Student: A lone lysine stands out among the largely hydrophobic strands of this site. The target is a sugar 3,4-ketoisomerase QdtA cupin domain-containing protein from a Candidatus Pacearchaeota archaeon.

Its sequence is: MSKESDLEEILRLSPVGSHKDSRREIIDFPIGYLHGANVAIGHTIRLSNDSNSLPLGQHFHTNYGEIFALVQGSGALYVRVVVPGERNKIKSEIVVPEVISQHSSYERLRGTSAELSMDSTDLSKMIIKVLPGLAHTFVLSPGSILMNYVIDSPKDFDPSNKNNFVQFPLI

The starting design, an 81-residue minibinder, is: SDDEEIDRLLEAMPGMSPAEQKRATRRIGRLQLRAAKDDPDMRLRTRIVVAETLIGIELGAAEEAIALLRAYVPYFRRAMS

Predicted structure:
């Protein structure tokens, strides 16, 4: 199997740690939440029906993971397992730090890029788990709804800290 | 019937491995999406519940995830009746 195929498998079927639950109640389906997980933040991102979507993401994280669920719409997810010291091919002034926190599951896939389809009508392609050191960019159809959950963050996680991510455009 | 298959899957899910639980969740979701083929709102609600159930299983919260899906099934059936 190709390295691209191996990367896709990790992103869609990655192992997870267990987490203790918080009590949840389901009254309606407003935004997503997680039981029994260390979820710092949950967001719902709705793309406008009337405009072409700008790329979402264009970065990698160093200290937390994310789970994304495409519950409406379709598009592409571009990913790259970044290599310490590499120069970004689109914005040449961007260089990956020589020392980064990168999840060990990516170790043998450094430098691998992939384009993955996302499709809310195919339940096997609706969810992606992104771990530290994976650059990611979504390009989704107008009217798409993407749910996003920050997971495995440190206890002192500050969502406003600009050092939580490194810009790294893939398109 | 699809309802009987859904009920059997829900009953069996606590005893399944996480991989099997995810497959069962997706199967239930596909059956519900087929039943709701002409109802965009129920299709969206179903995809949200499937996503949250799958995420809960992935993160080690299968008991809570199965409870969510189990609570959703009668709501779905009432809405589609």
């Amino acid at each position: 199997m190709s390295k691209e195929s191996d990367l896709e498998e990790i992103l869609r079927l990655s192992p997870v740690g267990s987490h203790k639950d918080s009590r949840r109640e389901i009254i309606d389906f407003p935004i997503g939440y997680l039981h029994g997980a260390n979820v710092a933040i949950g967001h719902t991102i709705r793309l406008s029906n009337d405009s072409n979507s700008l790329p979402l993401g264009q970065h990698f994280h160093t200290n937390y993971g994310e789970i994304f669920a495409l519950v409406q719409g379709s598009g592409a997810l571009y990913v790259r397992v970044v290599v310490p010291g590499e120069r970004n091919k689109i914005k040449s002034e961007i260089v990956v730090p020589e020392v980064i926190s990168q999840h060990s599951s990516y170790e043998r896939l450094r430098g691998t890029s992939a384009e993955l389809s996302m499709d809310s009508t195919d339940l096997s392609k609706m969810i992606i788990k992104v771990l530290p050191g994976l650059a990611h960019t979504f390009v989704l159809s107008p009217g798409s709804i993407l749910m996003n959950y920050v997971i495995d963050s440190p206890k002192d996680f500050d969502p406003s800290n600009k050092n939580n991510f490194v810009q790294f455009p893939l398109i | 019937s699809d309802d009987e298959e859904i009920d059997r899957l829900l009953e069996a899910m606590p005893g399944m491995s996480p991989a099997e639980q995810k497959r069962a969740t997706r199967r239930i979701g596909r059956l519900q999406l087929r039943a709701a083929k002409d109802d965009p709102d129920m299709r969206l609600r179903t995809r949200i519940v499937v996503a949250e159930t799958l995420i809960g299983i992935e993160l080690g919260a299968a008991e809570e995830a199965i409870a969510l899906l189990r609570a959703y099934v009668p709501y779905f059936r009432r809405a589609m009746s």

How do they meet?

Tutor: Every structure and binding effect here is inferred by computation, not observed. That target lysine, Lys129, forms a salt bridge with Glu58 on the binder's third helix. The same helix sets Leu44, Ile48 and Ile55 against a hydrophobic target surface that includes Val71, Met147 and Ile67. From the binder's second helix, Arg26 and Leu33 cover target Leu123.

Student: Assume the binder mutations Arg47Ala and Leu59Tyr are introduced. Is binding predicted to drop?

Tutor: Yes, it's predicted to drop, and no reliable pose emerges. Both sit on the third helix. Binder Arg47 hydrogen-bonds to the backbone of target Val71, which alanine's side chain cannot do. Leu59 rests against target Ala37, Ile67 and Ile151, where tyrosine may be too bulky. Either could be responsible.

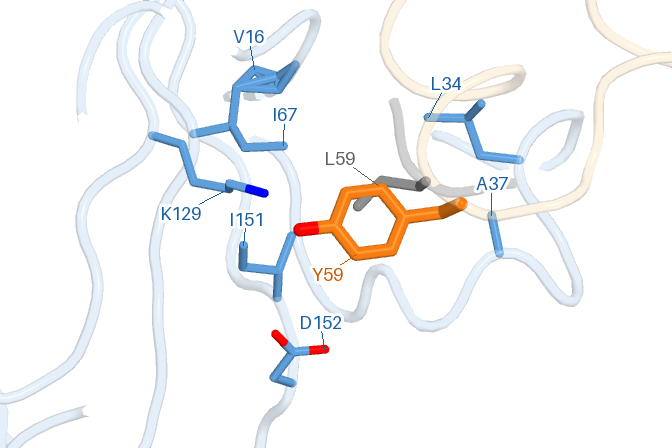
Leu59Tyr, with the old side chain gray, the new one orange and target residues, including Ala37, Ile67 and Ile151, blue. Throughout, dashed lines are the polar contacts of just the one model drawn; some don't hold up in repeat predictions, and the text doesn't count them.

Student: Any binding benefit from Glu52Tyr with Leu59Val?

Tutor: None. The pair is a predicted liability and leaves the binder's placement uncertain. Glu52, on its third helix, only grazes target residues such as Tyr33, Met147 and Tyr149. A ring may not fit there, or the shorter valine may miss Leu59's partners.

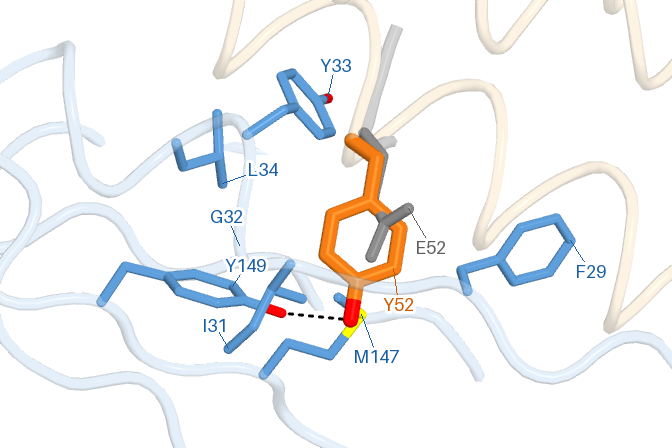
Glu52Tyr near target Tyr33, Met147 and Tyr149.

Student: Is the variant with Arg47Glu and Ala61Lys worth pursuing?

Tutor: No, it's predicted to bind worse, without a dependable pose. Binder Ala61, in a loop, has no steady target contact. Glutamate cannot donate Arg47's hydrogen bond to the target backbone, a plausible cause, though this step doesn't isolate it.

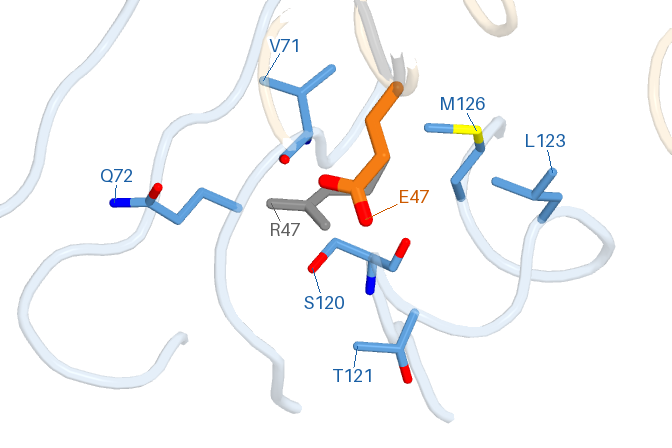
Arg47Glu laid onto the earlier pose, beside target Val71 and Ser120.

Student: Is binding lower or higher after Pro18Ala and Ala71Ser?

Tutor: Higher, in the prediction, so this becomes the running best. These positions, on the binder's second and fourth helices, make no lasting target contact before or after. The pose shifts, however, and binder Glu52 gains a hydrogen bond to target Tyr149. The benefit seems indirect, and neither mutation can claim it alone.

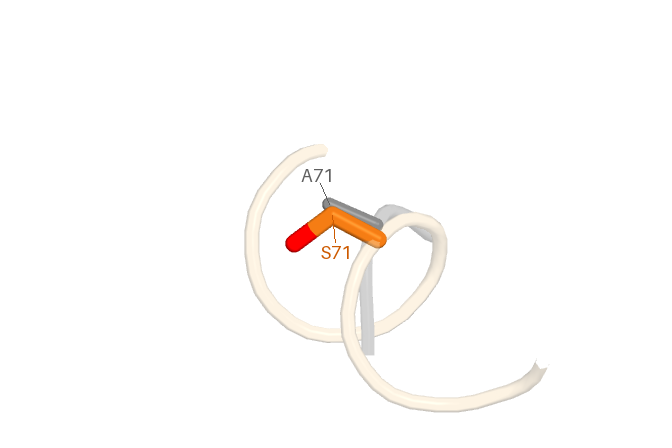
Ala71Ser, with no target residue close enough to draw.

Student: If that binder carried Glu52Gln and Glu63Pro, would binding get stronger?

Tutor: No, it's expected to weaken instead, and the pose becomes uncertain. In the running best, Glu52 hydrogen-bonds to target Tyr33 and Tyr149, and losing its charge could weaken those bonds. Binder Glu63 has no steady target contact, but proline could disturb the fourth helix, where it sits.

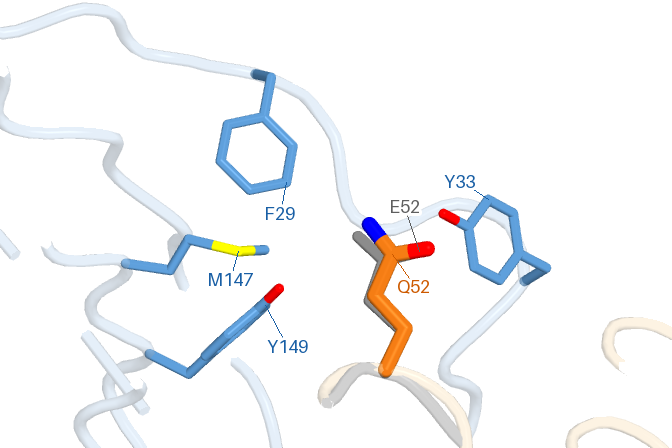
Glu52Gln laid onto the earlier pose, near target Tyr33 and Tyr149.

Student: Suppose Leu44Ile and Val50Ser go in. Is binding predicted to drop?

Tutor: Yes, sharply, with no trustworthy pose. On the binder's third helix, Leu44 lies against target Val71 and Ile145, and Val50 against target Leu123. Isoleucine branches closer to the backbone, while serine swaps a hydrophobic contact for a hydroxyl. Either might spoil the fit.

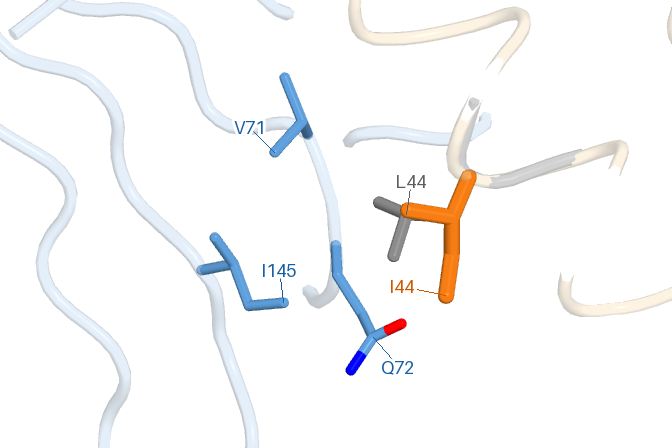
Leu44Ile laid onto the earlier pose, beside target Val71, Gln72 and Ile145.

Student: Does binding benefit from Leu44Ala with Leu59Met?

Tutor: No, they're a large predicted liability, and the binder can't be placed reliably. Alanine is probably too short to reach target Val71 and Ile145. Methionine stays hydrophobic but is more flexible than Leu59, which meets target Ile67 and Ile151. Both steps altering Leu44 fare badly, though each includes another mutation.

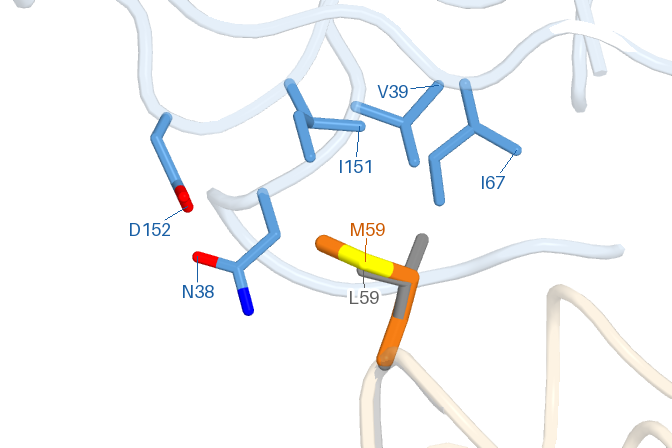
Leu59Met laid onto the earlier pose, near target Ile67 and Ile151.

Student: Is Glu52Gln with Tyr75Glu worth pursuing?

Tutor: Yes, it's predicted to bind better and becomes the running best. The pose shifts, and binder residue 52 trades its earlier hydrogen bonds for packing against target Pro30 and a backbone hydrogen bond with target Tyr33. Position 75, on the binder's fourth helix, has no steady contact just before or after. Since Glu52Gln is acceptable here, Glu63Pro looks the likelier culprit earlier, but credit for this gain stays with the pair.

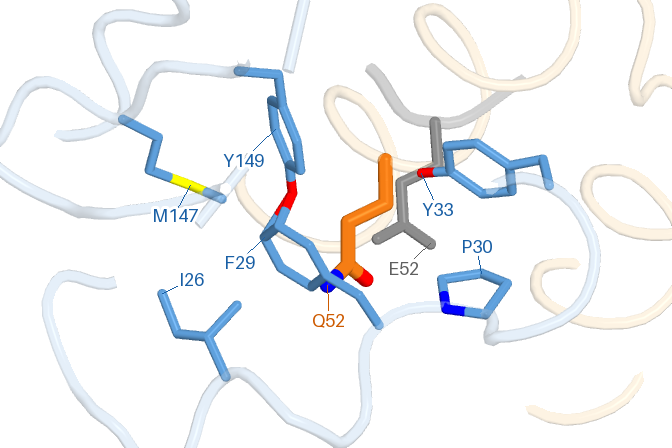
Glu52Gln among target Phe29, Pro30, Tyr33 and Tyr149.

Student: Is binding lower or higher after Gln52Thr and Glu64Pro?

Tutor: Much lower, by prediction, with no clear pose. Threonine is shorter and branched, so it may lose Gln52's fit against target Pro30. Binder Glu64 only brushes target Tyr33, but proline there could distort the fourth helix.

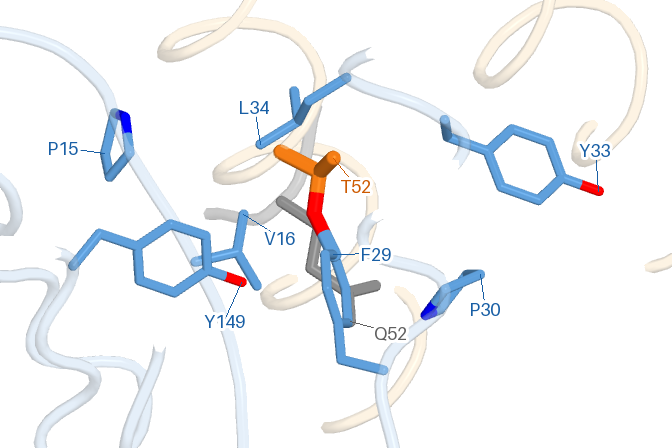
Gln52Thr near target Pro30, Tyr33 and Leu34.

Student: Would Lys22Phe with Ala61Gln strengthen binding?

Tutor: No, predicted binding weakens greatly. Lys22, on the binder's second helix, just reaches target Leu13, and Ala61 has no regular partner. The variant yields no dependable pose, and those sparse contacts don't explain the loss.

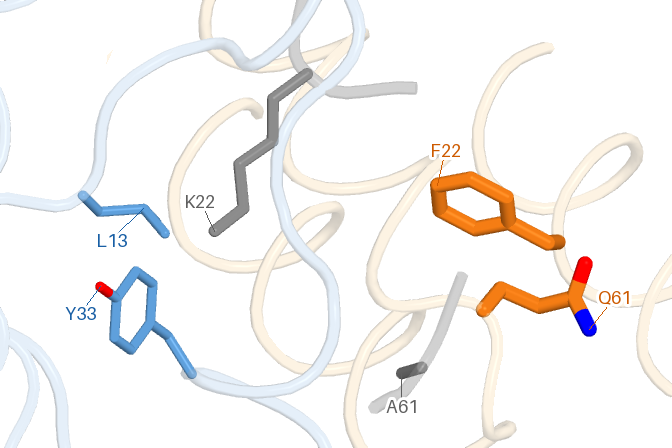
Ala61Gln and Lys22Phe, with target Leu13 and Tyr33.

Student: Assume Lys22Tyr and Gln52Pro are introduced. Does predicted binding drop?

Tutor: Yes, steeply, and the pose is unresolved. Proline replaces a residue touching target Pro30 and Tyr33, and it removes a backbone hydrogen-bond donor within the main binding helix. That seems more damaging than tyrosine near target Leu13, though their effects aren't separated.

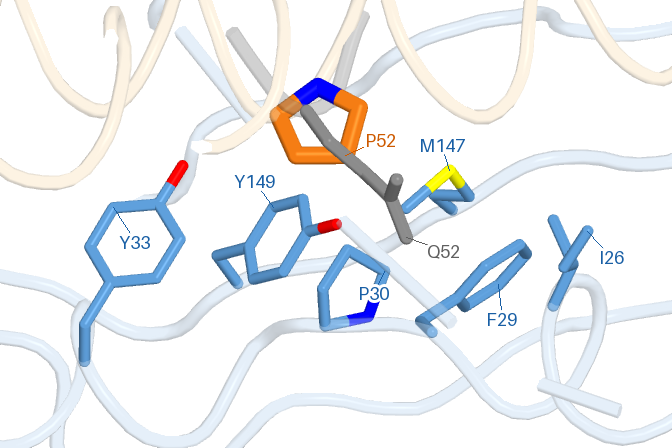
Gln52Pro beside target Phe29, Pro30 and Tyr33.

Student: Any benefit from Lys37Pro with Ala61Gln?

Tutor: No predicted benefit and no harm, so the running best stays. Binder position 37 has no steady target contact either way, and its loop may accept proline more readily than a helix would. Gln61 now leans on target Tyr33, without a net gain.

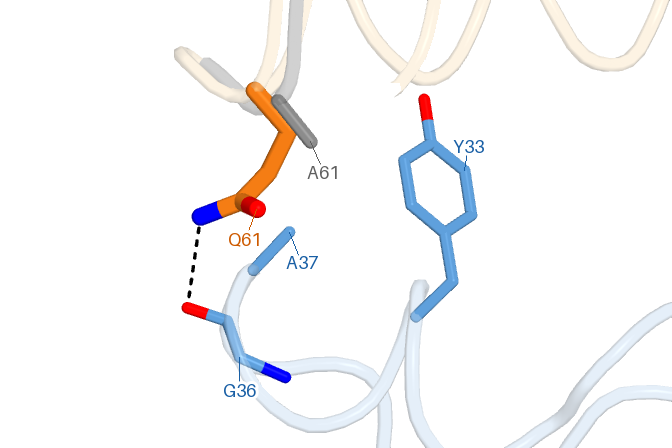
Ala61Gln near target Tyr33, Gly36 and Ala37.

Student: Is Ala61Gln worth pursuing alongside Phe76His?

Tutor: Not for binding, which is modelled as about unchanged, so neither is kept. Gln61 meets target Tyr33 and Ala37, and binder Ile55 picks up target Leu34. Position 76, on the binder's fourth helix, still has no stable contact. Extra contacts needn't make a better design.

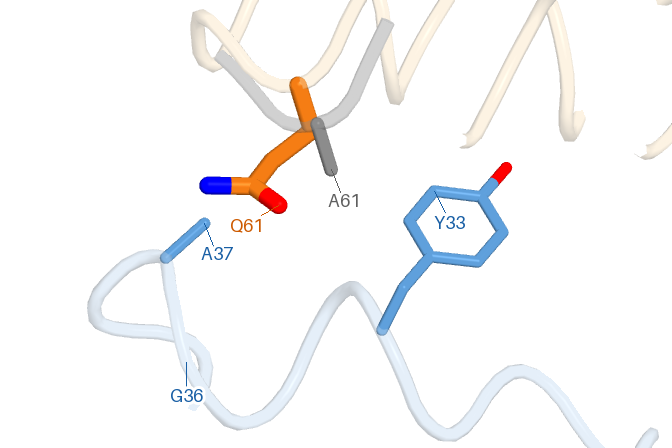
Ala61Gln with target Tyr33, Gly36 and Ala37.

Student: Is binding lower or higher after Arg47Tyr and Ala51Tyr?

Tutor: Far lower in the prediction, with no convincing pose. In the running best, Arg47 hydrogen-bonds to the backbones of target Val71 and Ser120. Ala51, a helical turn along, lightly touches target Ala69, Val71, Met126 and Ile127. Tyrosines could both break those bonds and crowd the helix away from the surface.

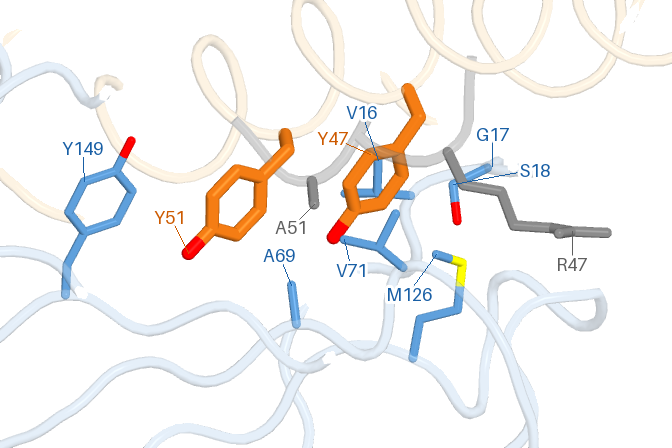
Arg47Tyr and Ala51Tyr, with target Ala69, Val71 and Met126.

Student: If the binder carried Lys22Phe and Pro74Ala, would binding get stronger?

Tutor: Yes, much stronger by prediction, making this the running best. Phe22 settles against target Leu13, which lysine only skims, and a nonpolar ring suits that partner. The pose shifts, and binder Ile55 gains target Leu34. Binder position 74 has no steady contact before or after, but removing proline may stabilize the fourth helix. Lys22Phe fares badly with Ala61Gln, itself tolerated in other pairs, so context seems to matter and phenylalanine can't take sole credit.

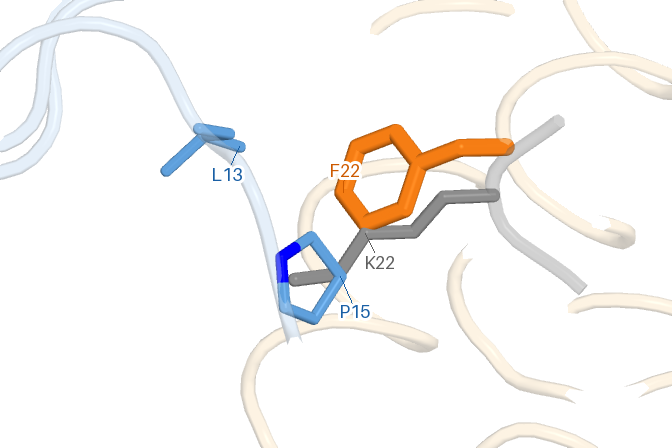
Lys22Phe beside target Leu13 and Pro15.

Student: Suppose Arg30Glu and Leu59Thr are added. Is binding predicted to drop?

Tutor: Yes, by a lot. Position 30, on the binder's second helix, grazes target Leu123 both before and after. Leu59 lightly touches target Asn38, Val39 and Ile67, while threonine brushes Ile67 and Ile151. The damage may lie elsewhere: the pose shifts, binder Arg26 loses target Ser124, and binder Ile55 loses target Leu34. Neither mutation is kept.

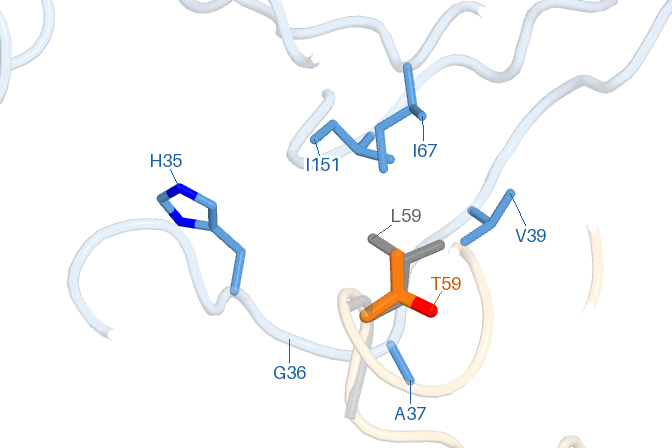
Leu59Thr, with the old binder laid onto the new pose, near target Val39, Ile67 and Ile151.

Student: Which design is best overall?

Tutor: The one carrying Pro18Ala, Lys22Phe, Glu52Gln, Ala71Ser, Pro74Ala and Tyr75Glu. It's predicted to bind far better than the start, with a confidently modelled interface.

Its sequence is: SDDEEIDRLLEAMPGMSAAEQFRATRRIGRLQLRAAKDDPDMRLRTRIVVAQTLIGIELGAAEEAIALLRSYVAEFRRAMS

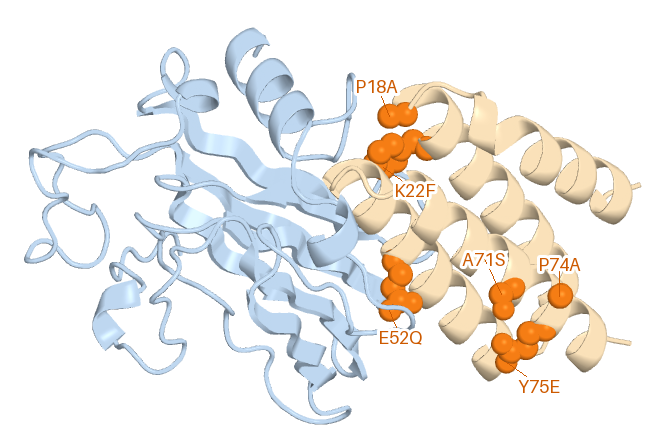
The whole final complex, with the target pale blue, the binder pale orange and side chains that differ from the start as orange spheres.

Student: So what does this target want from a binder?

Tutor: The predictions favor a helix with an aliphatic face. Binder Leu44 covers target Val71 and Ile145, and Ile48 covers target Ile31, Val71 and Met147. Binder Leu54 meets target Ile127, and Ile55 meets target Leu34, Ile67 and Tyr149. Long polar side chains border that face: binder Arg47 hydrogen-bonds to the backbone of target Ser120, Gln52 rests on target Ile31, and Glu58 pairs with target Lys129.

Around that core, they favor enclosing target Leu123 with binder Arg26, Leu33 and Val50. Nonpolar contacts complete the interface, with binder Phe22 on target Leu13, Ala61 on target Ile27 and Leu68 on target Phe29. Positions outside the interface deserve attention too, since every improving step changes at least one.

Student: And what should a design avoid?

Tutor: The mutations all come in pairs, so single-position lessons are tentative. Still, the predictions favor keeping binder Leu44, Arg47 and Leu59, leaving position 50 hydrophobic and position 51 small, and avoiding new prolines in the helices.